# Designing a minibinder against LolB

The target is the outer-membrane lipoprotein LolB from Enterobacteriaceae.

Target sequence: MRHLNQYQTRGAFAYISDDQKVYARFFWQQTGQDRYRLLLTNPLGSTELELNAQPGNVQLVDNKGQRYTADDAEEMIGKLTGMPIPLNSLRQWILGLPGDATDYKLDDQYRLSEVNYRQDGKNWKVVYGGYDSKTQPAMPANMELSDGSQRIKLKMDNWIVK

Starting binder sequence: SEDDEFDKEFRINDFKQVKKAAEKFIKKIRKKGGPFSKEEEKYYQKMVKFLKKNTKLMEELLKKMPDDKELREDLEEAKILLKKLIEFGNQ

Computed backbone of the complex, before any changes:
């Protein structure tokens, strides 16, 4: 497998809990080992959230154009949006990699099909529904993350891998 | 701009909040009576556009996750609300 520090993907996103039901388009880009960007746009095409993360410097722009800086992307996005997205693990999981998880399953083609991981008192379950064969290696086409009280659903429309 | 005013009211553009806003809008206009004001027309059109686009996103996700009951229920709810809102605007 190539060293994947430069890639991007985009598609459809859902975050669902008792308190919120957010449907959006997303763009995810990594441009270095610890440099990544997340953009969420609402159904009307306006920026819902833009996050630019790099070592020691996380910048977020909300849907009112307000700019925030911090040093922890996962904590910032959870506080500002109410969506505690596990960004640190998602950087690996979105690629079909288990990250720090040791409890996982592979499909018949030896690709990741399920991950179970305890993070910050939450038990995350990740399920992959399919892979995009247009890339080499094949990249996830859709996935769901759940901790029992909330679900994050991703549909990756395409990948650019360098 | 006009998009900014709608977006400011719906932080993160939560589907639950848009549903509440649409129902509140219908109730308010029925009590007020008469035609939409210029501001009400803009707000109405934004809600309709949002629900149409949100429905499309739900359908895209459901195509990849066809057995997902949660997505199917949300889609049905959004379609019912959209139909209600369109019928209301045609009265």

All structures and binding effects described here are computed predictions, not experimental measurements.

Design 1. I12G removes a binder loop side chain that rests on target V22 and T81, while its backbone hydrogen-bonds to target E48. Predicted affinity is essentially unchanged, so the starting binder remains the current lead. Glycine only grazes target E48 and N63, suggesting that the isoleucine's contacts are dispensable here.

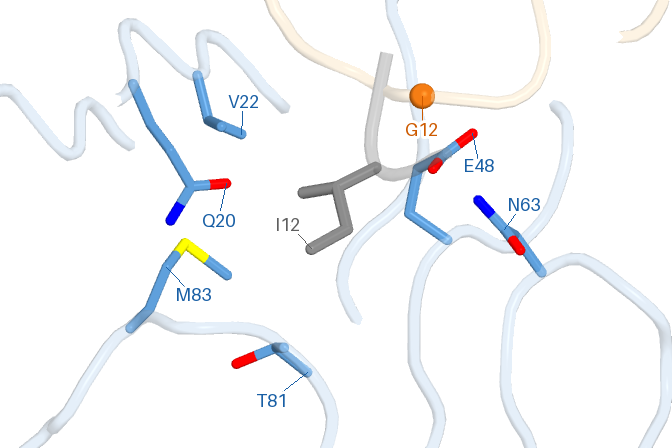
I12G near target V22, E48, N63 and T81, with the old side chain gray, the new one orange and target residues blue. Throughout, dashed lines are the polar contacts of just the one model drawn; a bond that most other predictions lack is treated as absent in the text.

Design 2. L57M+K64H+E77Q changes binder L57, which lies against target Y23, A24, R25 and P43; K64, against target N142 and K155; and E77, which grazes target K21. Predicted affinity is much lower. Methionine and histidine keep the same partners and glutamine has no stable contact, leaving the size of the loss unexplained.

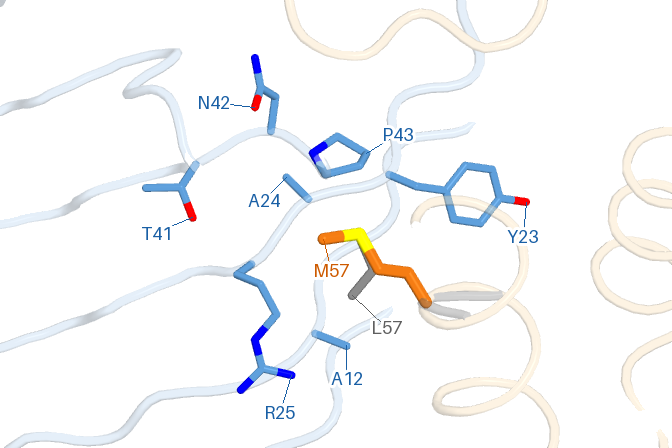
L57M with target Y23, A24, R25 and P43.

Design 3. I12L puts an isomer in place of the isoleucine touching target V22, T81 and E48. Predicted affinity holds level. Leucine merely brushes target E48, again implying a tolerant position.

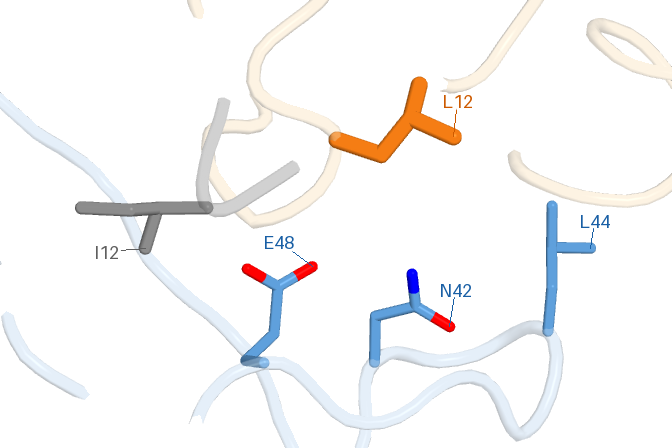
L12 from I12L near target N42, L44 and E48, with the old binder overlaid on the new pose.

Design 4. F50W+L61W+E77D alters binder F50, on target P43 and L44; L61, on target A12, Y23 and K153; and E77, at the edge of target K21. The result is much lower predicted affinity. Both tryptophans keep the old partners, W61 adds target F13 and A14, and D77 makes no lasting contact. Binder F15 and E60 stop packing against target K21 and K155, respectively, so the added bulk may disturb the surrounding fit.

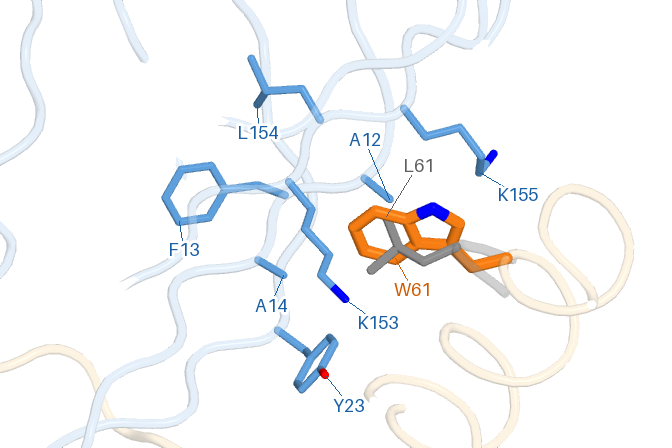
L61W with target A12, F13, A14, Y23 and K153.

Design 5. F6Y adds a hydroxyl to a binder loop residue that skims target L44. Predicted affinity barely moves. The tyrosine finds no stable partner, consistent with a peripheral position.

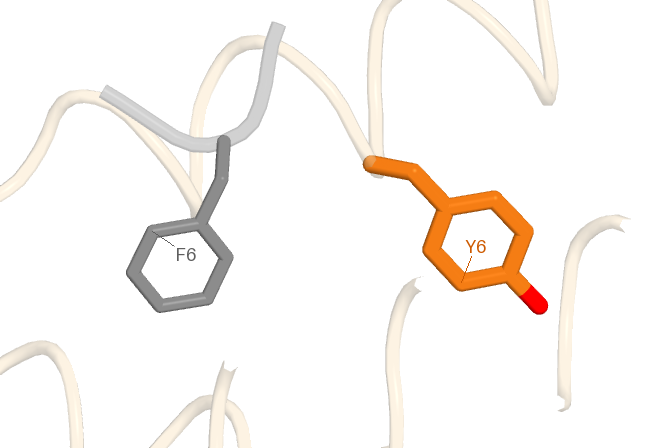
F6Y, with the old binder overlaid on the new pose and no target residue close enough to draw.

Design 6. K16R replaces a lysine in the binder's first helix that touches target Q20 and K21 and hydrogen-bonds to the target D18 backbone. There is no real change in predicted affinity. Arginine bonds to the target S17 backbone instead and holds a positive charge near target K21, probably an even trade.

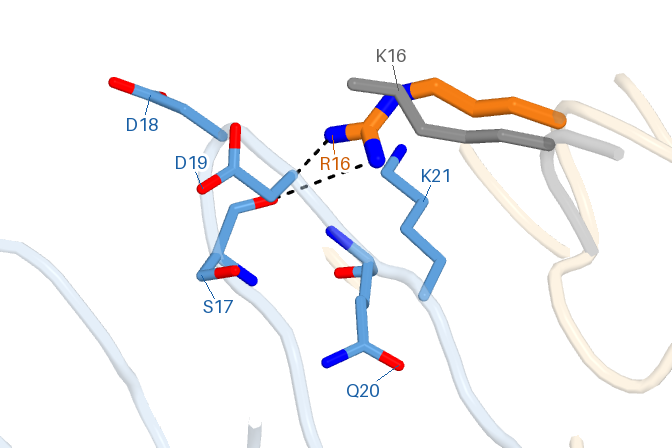
K16R with target S17, D18, Q20 and K21.

Design 7. K53G removes a side chain in the binder's second helix that leans on target P43. Predicted affinity is higher, and this becomes the current lead. Glycine hardly touches the proline, and binder N54 also eases off it. Shedding a long, charged side chain may let the helix sit more comfortably, though no added contact accounts for the gain.

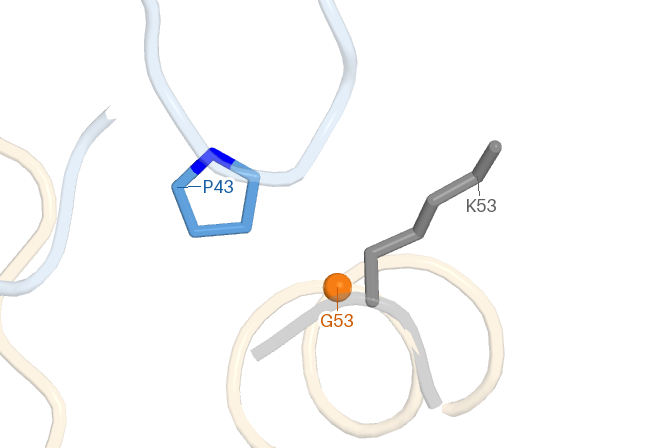
K53G beside target P43.

Design 8. N13F+G53V+E70M changes binder N13, which touches target N42 and hydrogen-bonds to target Y23 and E48; G53, beside target P43; and E70, which rests on target I16 and forms salt bridges with target R151 and K153. Predicted affinity stays near the current lead's, and the mutations are not kept. F13 reaches target L44, V53 meets target P43, and M70 keeps only target I16. New hydrophobic packing may offset the lost salt bridges.

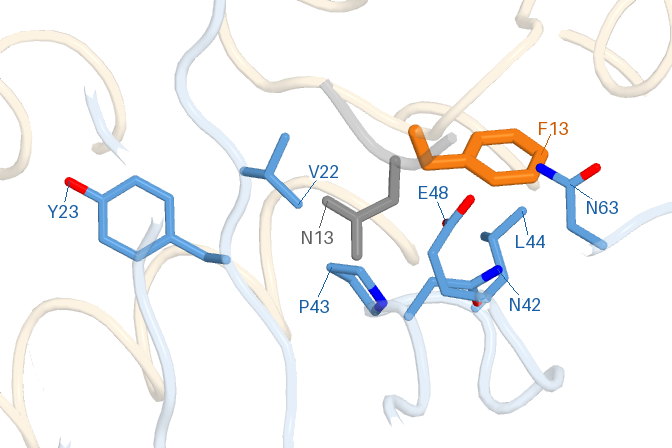
N13F with target Y23, N42, L44 and E48.

Design 9. D14T+K16N+N54S alters binder D14, which touches target Q20 and bonds to the target K21 backbone; K16, on target D18, Q20 and K21; and N54, which grazes target Y23 and P43. The combination has higher predicted affinity and becomes the current lead. T14 settles on target V22, N16 takes over the hydrogen bond to the target K21 backbone, and S54 only brushes target P43. Binder F10 gains packing against target D62 and L80, and binder I12 against target V22. A better-seated loop and less positive charge beside target K21 are plausible causes, but no mutation can be credited alone.

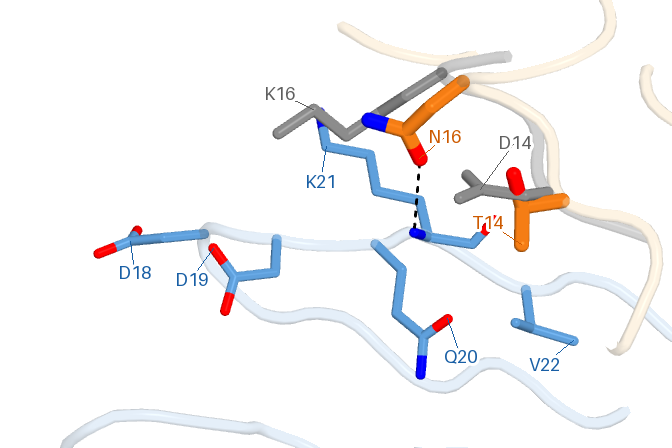
K16N and D14T with target D18, Q20, K21 and V22.

Design 10. K19L+L57I+M58I changes binder K19, which has no stable target contact; L57, now against target A12, Y23, A24, R25 and P43; and M58, on target Y23. Predicted affinity is far lower. The binder shifts to another pose, with none of the new residues holding the target. Isoleucine branches close to the backbone and may fit poorly where the helix meets the target's strands.

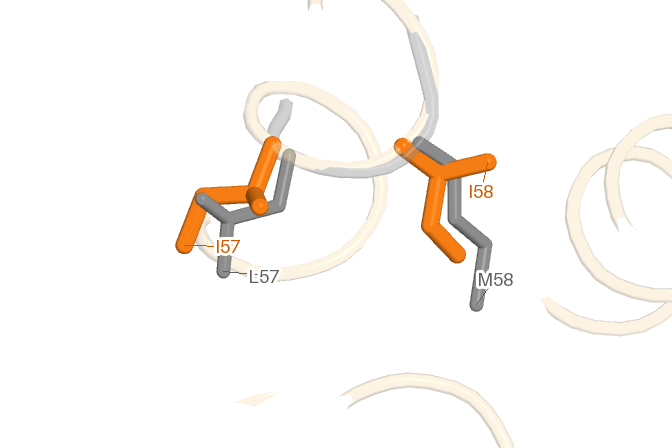
L57I and M58I, with the old binder overlaid on the new pose and no target residue close enough to draw.

Design 11. D74P replaces an aspartate in the binder's third helix that forms a salt bridge with target K21 and a hydrogen bond with target Y23. Predicted affinity comes out lower. The pose changes and P74 has no stable partner. Proline can make neither side-chain interaction and tends to distort helices, so either effect could be responsible.

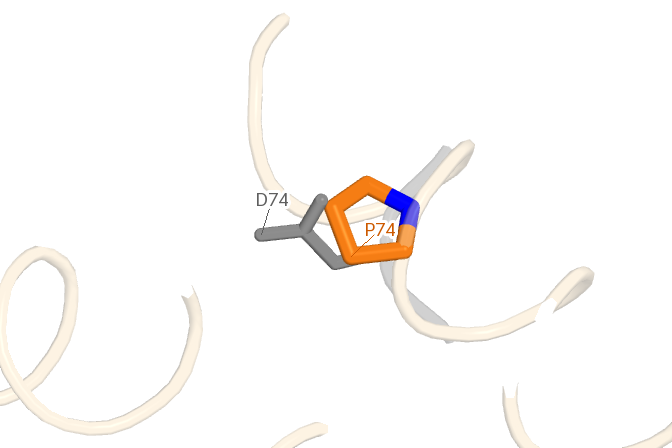
D74P, with the old binder overlaid on the new pose and no target residue near enough to show.

Design 12. K56E reverses the charge of a binder helix residue with no lasting target contact. Predicted affinity is about the same, and the current lead stands. The glutamate also stays clear of the target, which probably explains the tolerance.

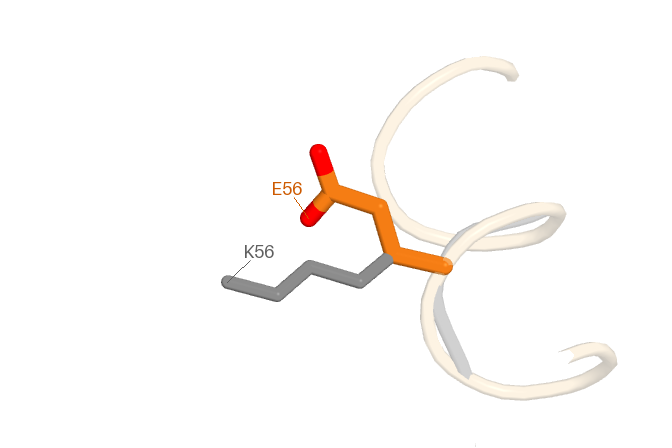
K56E, with no target residue close enough to draw.

Design 13. L57I+M58I+E60D changes the binder pair lying on target Y23, along with E60, which forms a salt bridge with target R25 and lies near target K155 and D157. Predicted affinity ends up much lower. In the altered pose, all three positions lose their target contacts. Aspartate keeps the charge with less reach, but its effect cannot be separated from that of the isoleucines.

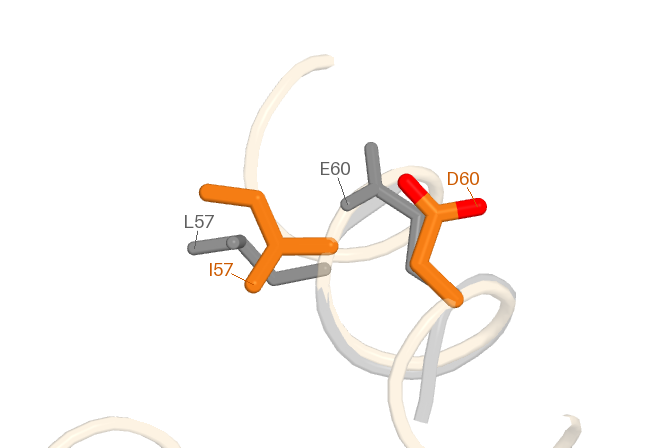
L57I and E60D, with the old binder overlaid on the new pose and no target residue within drawing range.

Design 14. L57I alone changes the leucine nestled among target A12, Y23, A24, R25 and P43. Predicted affinity is lower. The binder repositions and I57 has no stable contact. This mutation is therefore enough to upset the modelled pose, and since size and hydrophobicity are preserved, shape is the likely cause.

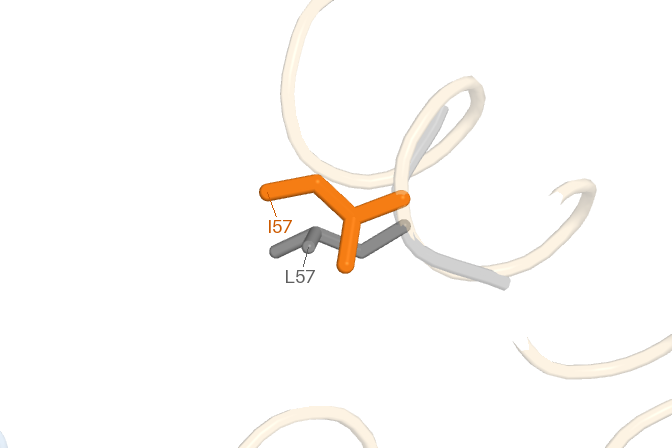
L57I, with the old binder overlaid on the new pose and no target residue close enough to draw.

Design 15. L57I+M58I+E87D combines mutations of the binder pair on target Y23 with one at E87, which has no stable target partner. This gives lower predicted affinity. The pose again differs, with no new residue engaging the target, and L57I could account for the result by itself.

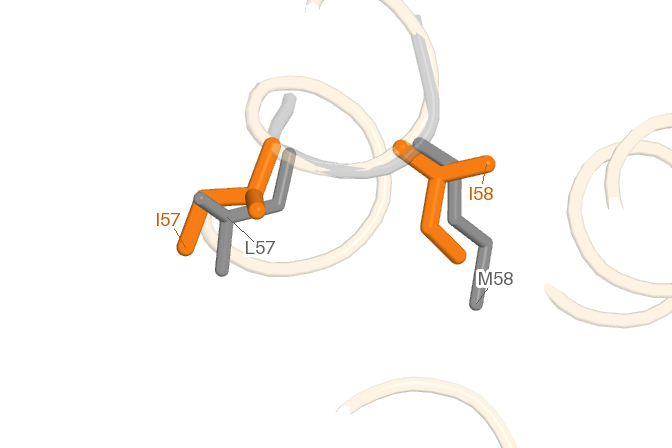
L57I and M58I, with the old binder overlaid on the new pose and no target residue near enough to show.

Design 16. F10H+K46F+F50L alters binder F10, against target D62, N63, L80 and T81; K46, on target L44; and F50, on target P43 and L44. Predicted affinity is far lower than the current lead's. The pose changes, carrying H10 to target A12 and Y23, with hydrogen bonds to the backbones of target F13 and A24. F46 and L50 touch target L44, but position 50 loses target P43. Giving up the phenylalanines' packing may outweigh the new bonds.

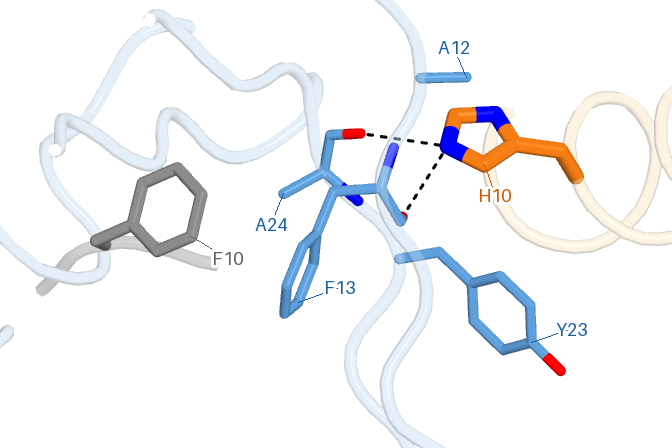
F10H with target A12, F13, Y23 and A24, and the old binder overlaid on the new pose.

Design 17. N16W+K49Y+L57I replaces binder N16 and K49, which hydrogen-bond to the backbones of target K21 and L44, respectively, and L57, on the target Y23 patch. Much lower predicted affinity follows. The binder moves, and no new side chain keeps a target contact. The loss exceeds that of L57I alone, suggesting that one or both aromatics add to the cost.

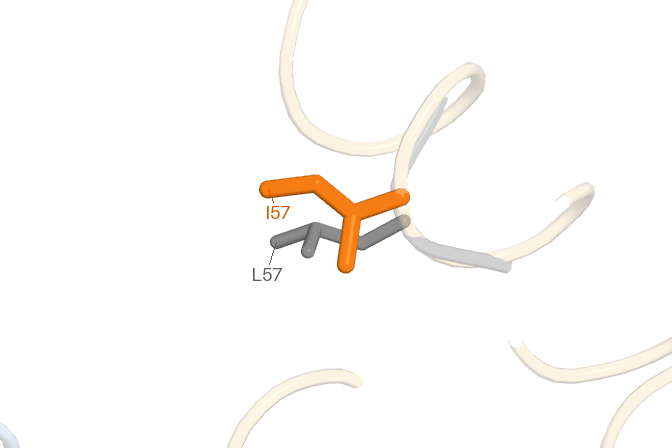
L57I, with the old binder overlaid on the new pose and no target residue within drawing range.

Design 18. I12N+L57M+M58Y changes binder I12, now against target V22, E48 and M83, and the L57 and M58 pair on target Y23. Predicted affinity is far lower. No reliable pose emerges, so the contacts cannot be interpreted. L57M is shared with design 2, which makes it suspect, though it is never tested alone.

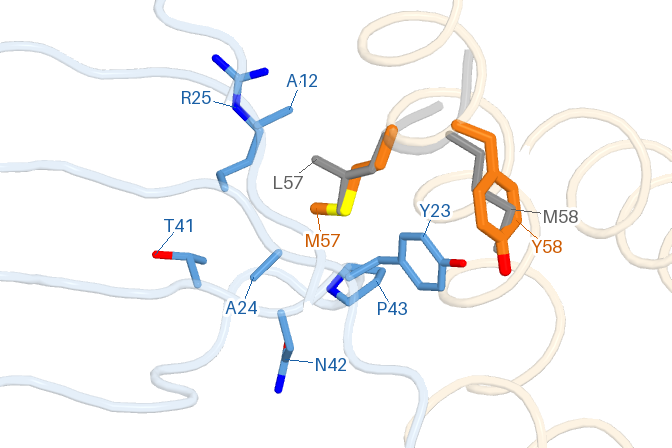
L57M and M58Y with target Y23, A24, R25 and P43.

The best design overall is design 9, carrying D14T+K16N+K53G+N54S, with a confidently modelled interface and higher predicted affinity than the start.

Final binder sequence: SEDDEFDKEFRINTFNQVKKAAEKFIKKIRKKGGPFSKEEEKYYQKMVKFLKGSTKLMEELLKKMPDDKELREDLEEAKILLKKLIEFGNQ

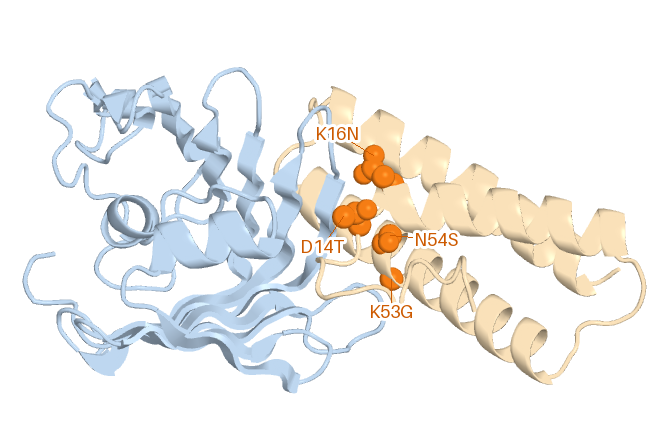
The final complex, with the target pale blue, the binder pale orange and side chains that differ from the start as orange spheres.

The predictions favor a hydrophobic helix face over the target's strands, with binder L57, M58 and L61 around target Y23. Leucine at 57 is the best-supported requirement. Evidence for keeping M58, L61, F50 on target P43 and L44, and F10 on target L80 and T81 comes only from combined mutations.

Around this core, binder acids meet target bases: D74 with K21, E60 with R25, D68 with K153, and E70 with R151 and K153. Of these, D74 has the most direct support, while E70 can be replaced in at least one combination. The models also favor glycine at binder 53 beside target P43, and the small neutral set of T14, N16 and S54, with N16 bonding to the target K21 backbone. Binder positions 6, 12 and 56 tolerate the single mutations tried. The predictions argue against isoleucine at 57 and proline at 74 and, less firmly, against methionine at 57 and larger aromatics at 16, 49, 50, 58 and 61.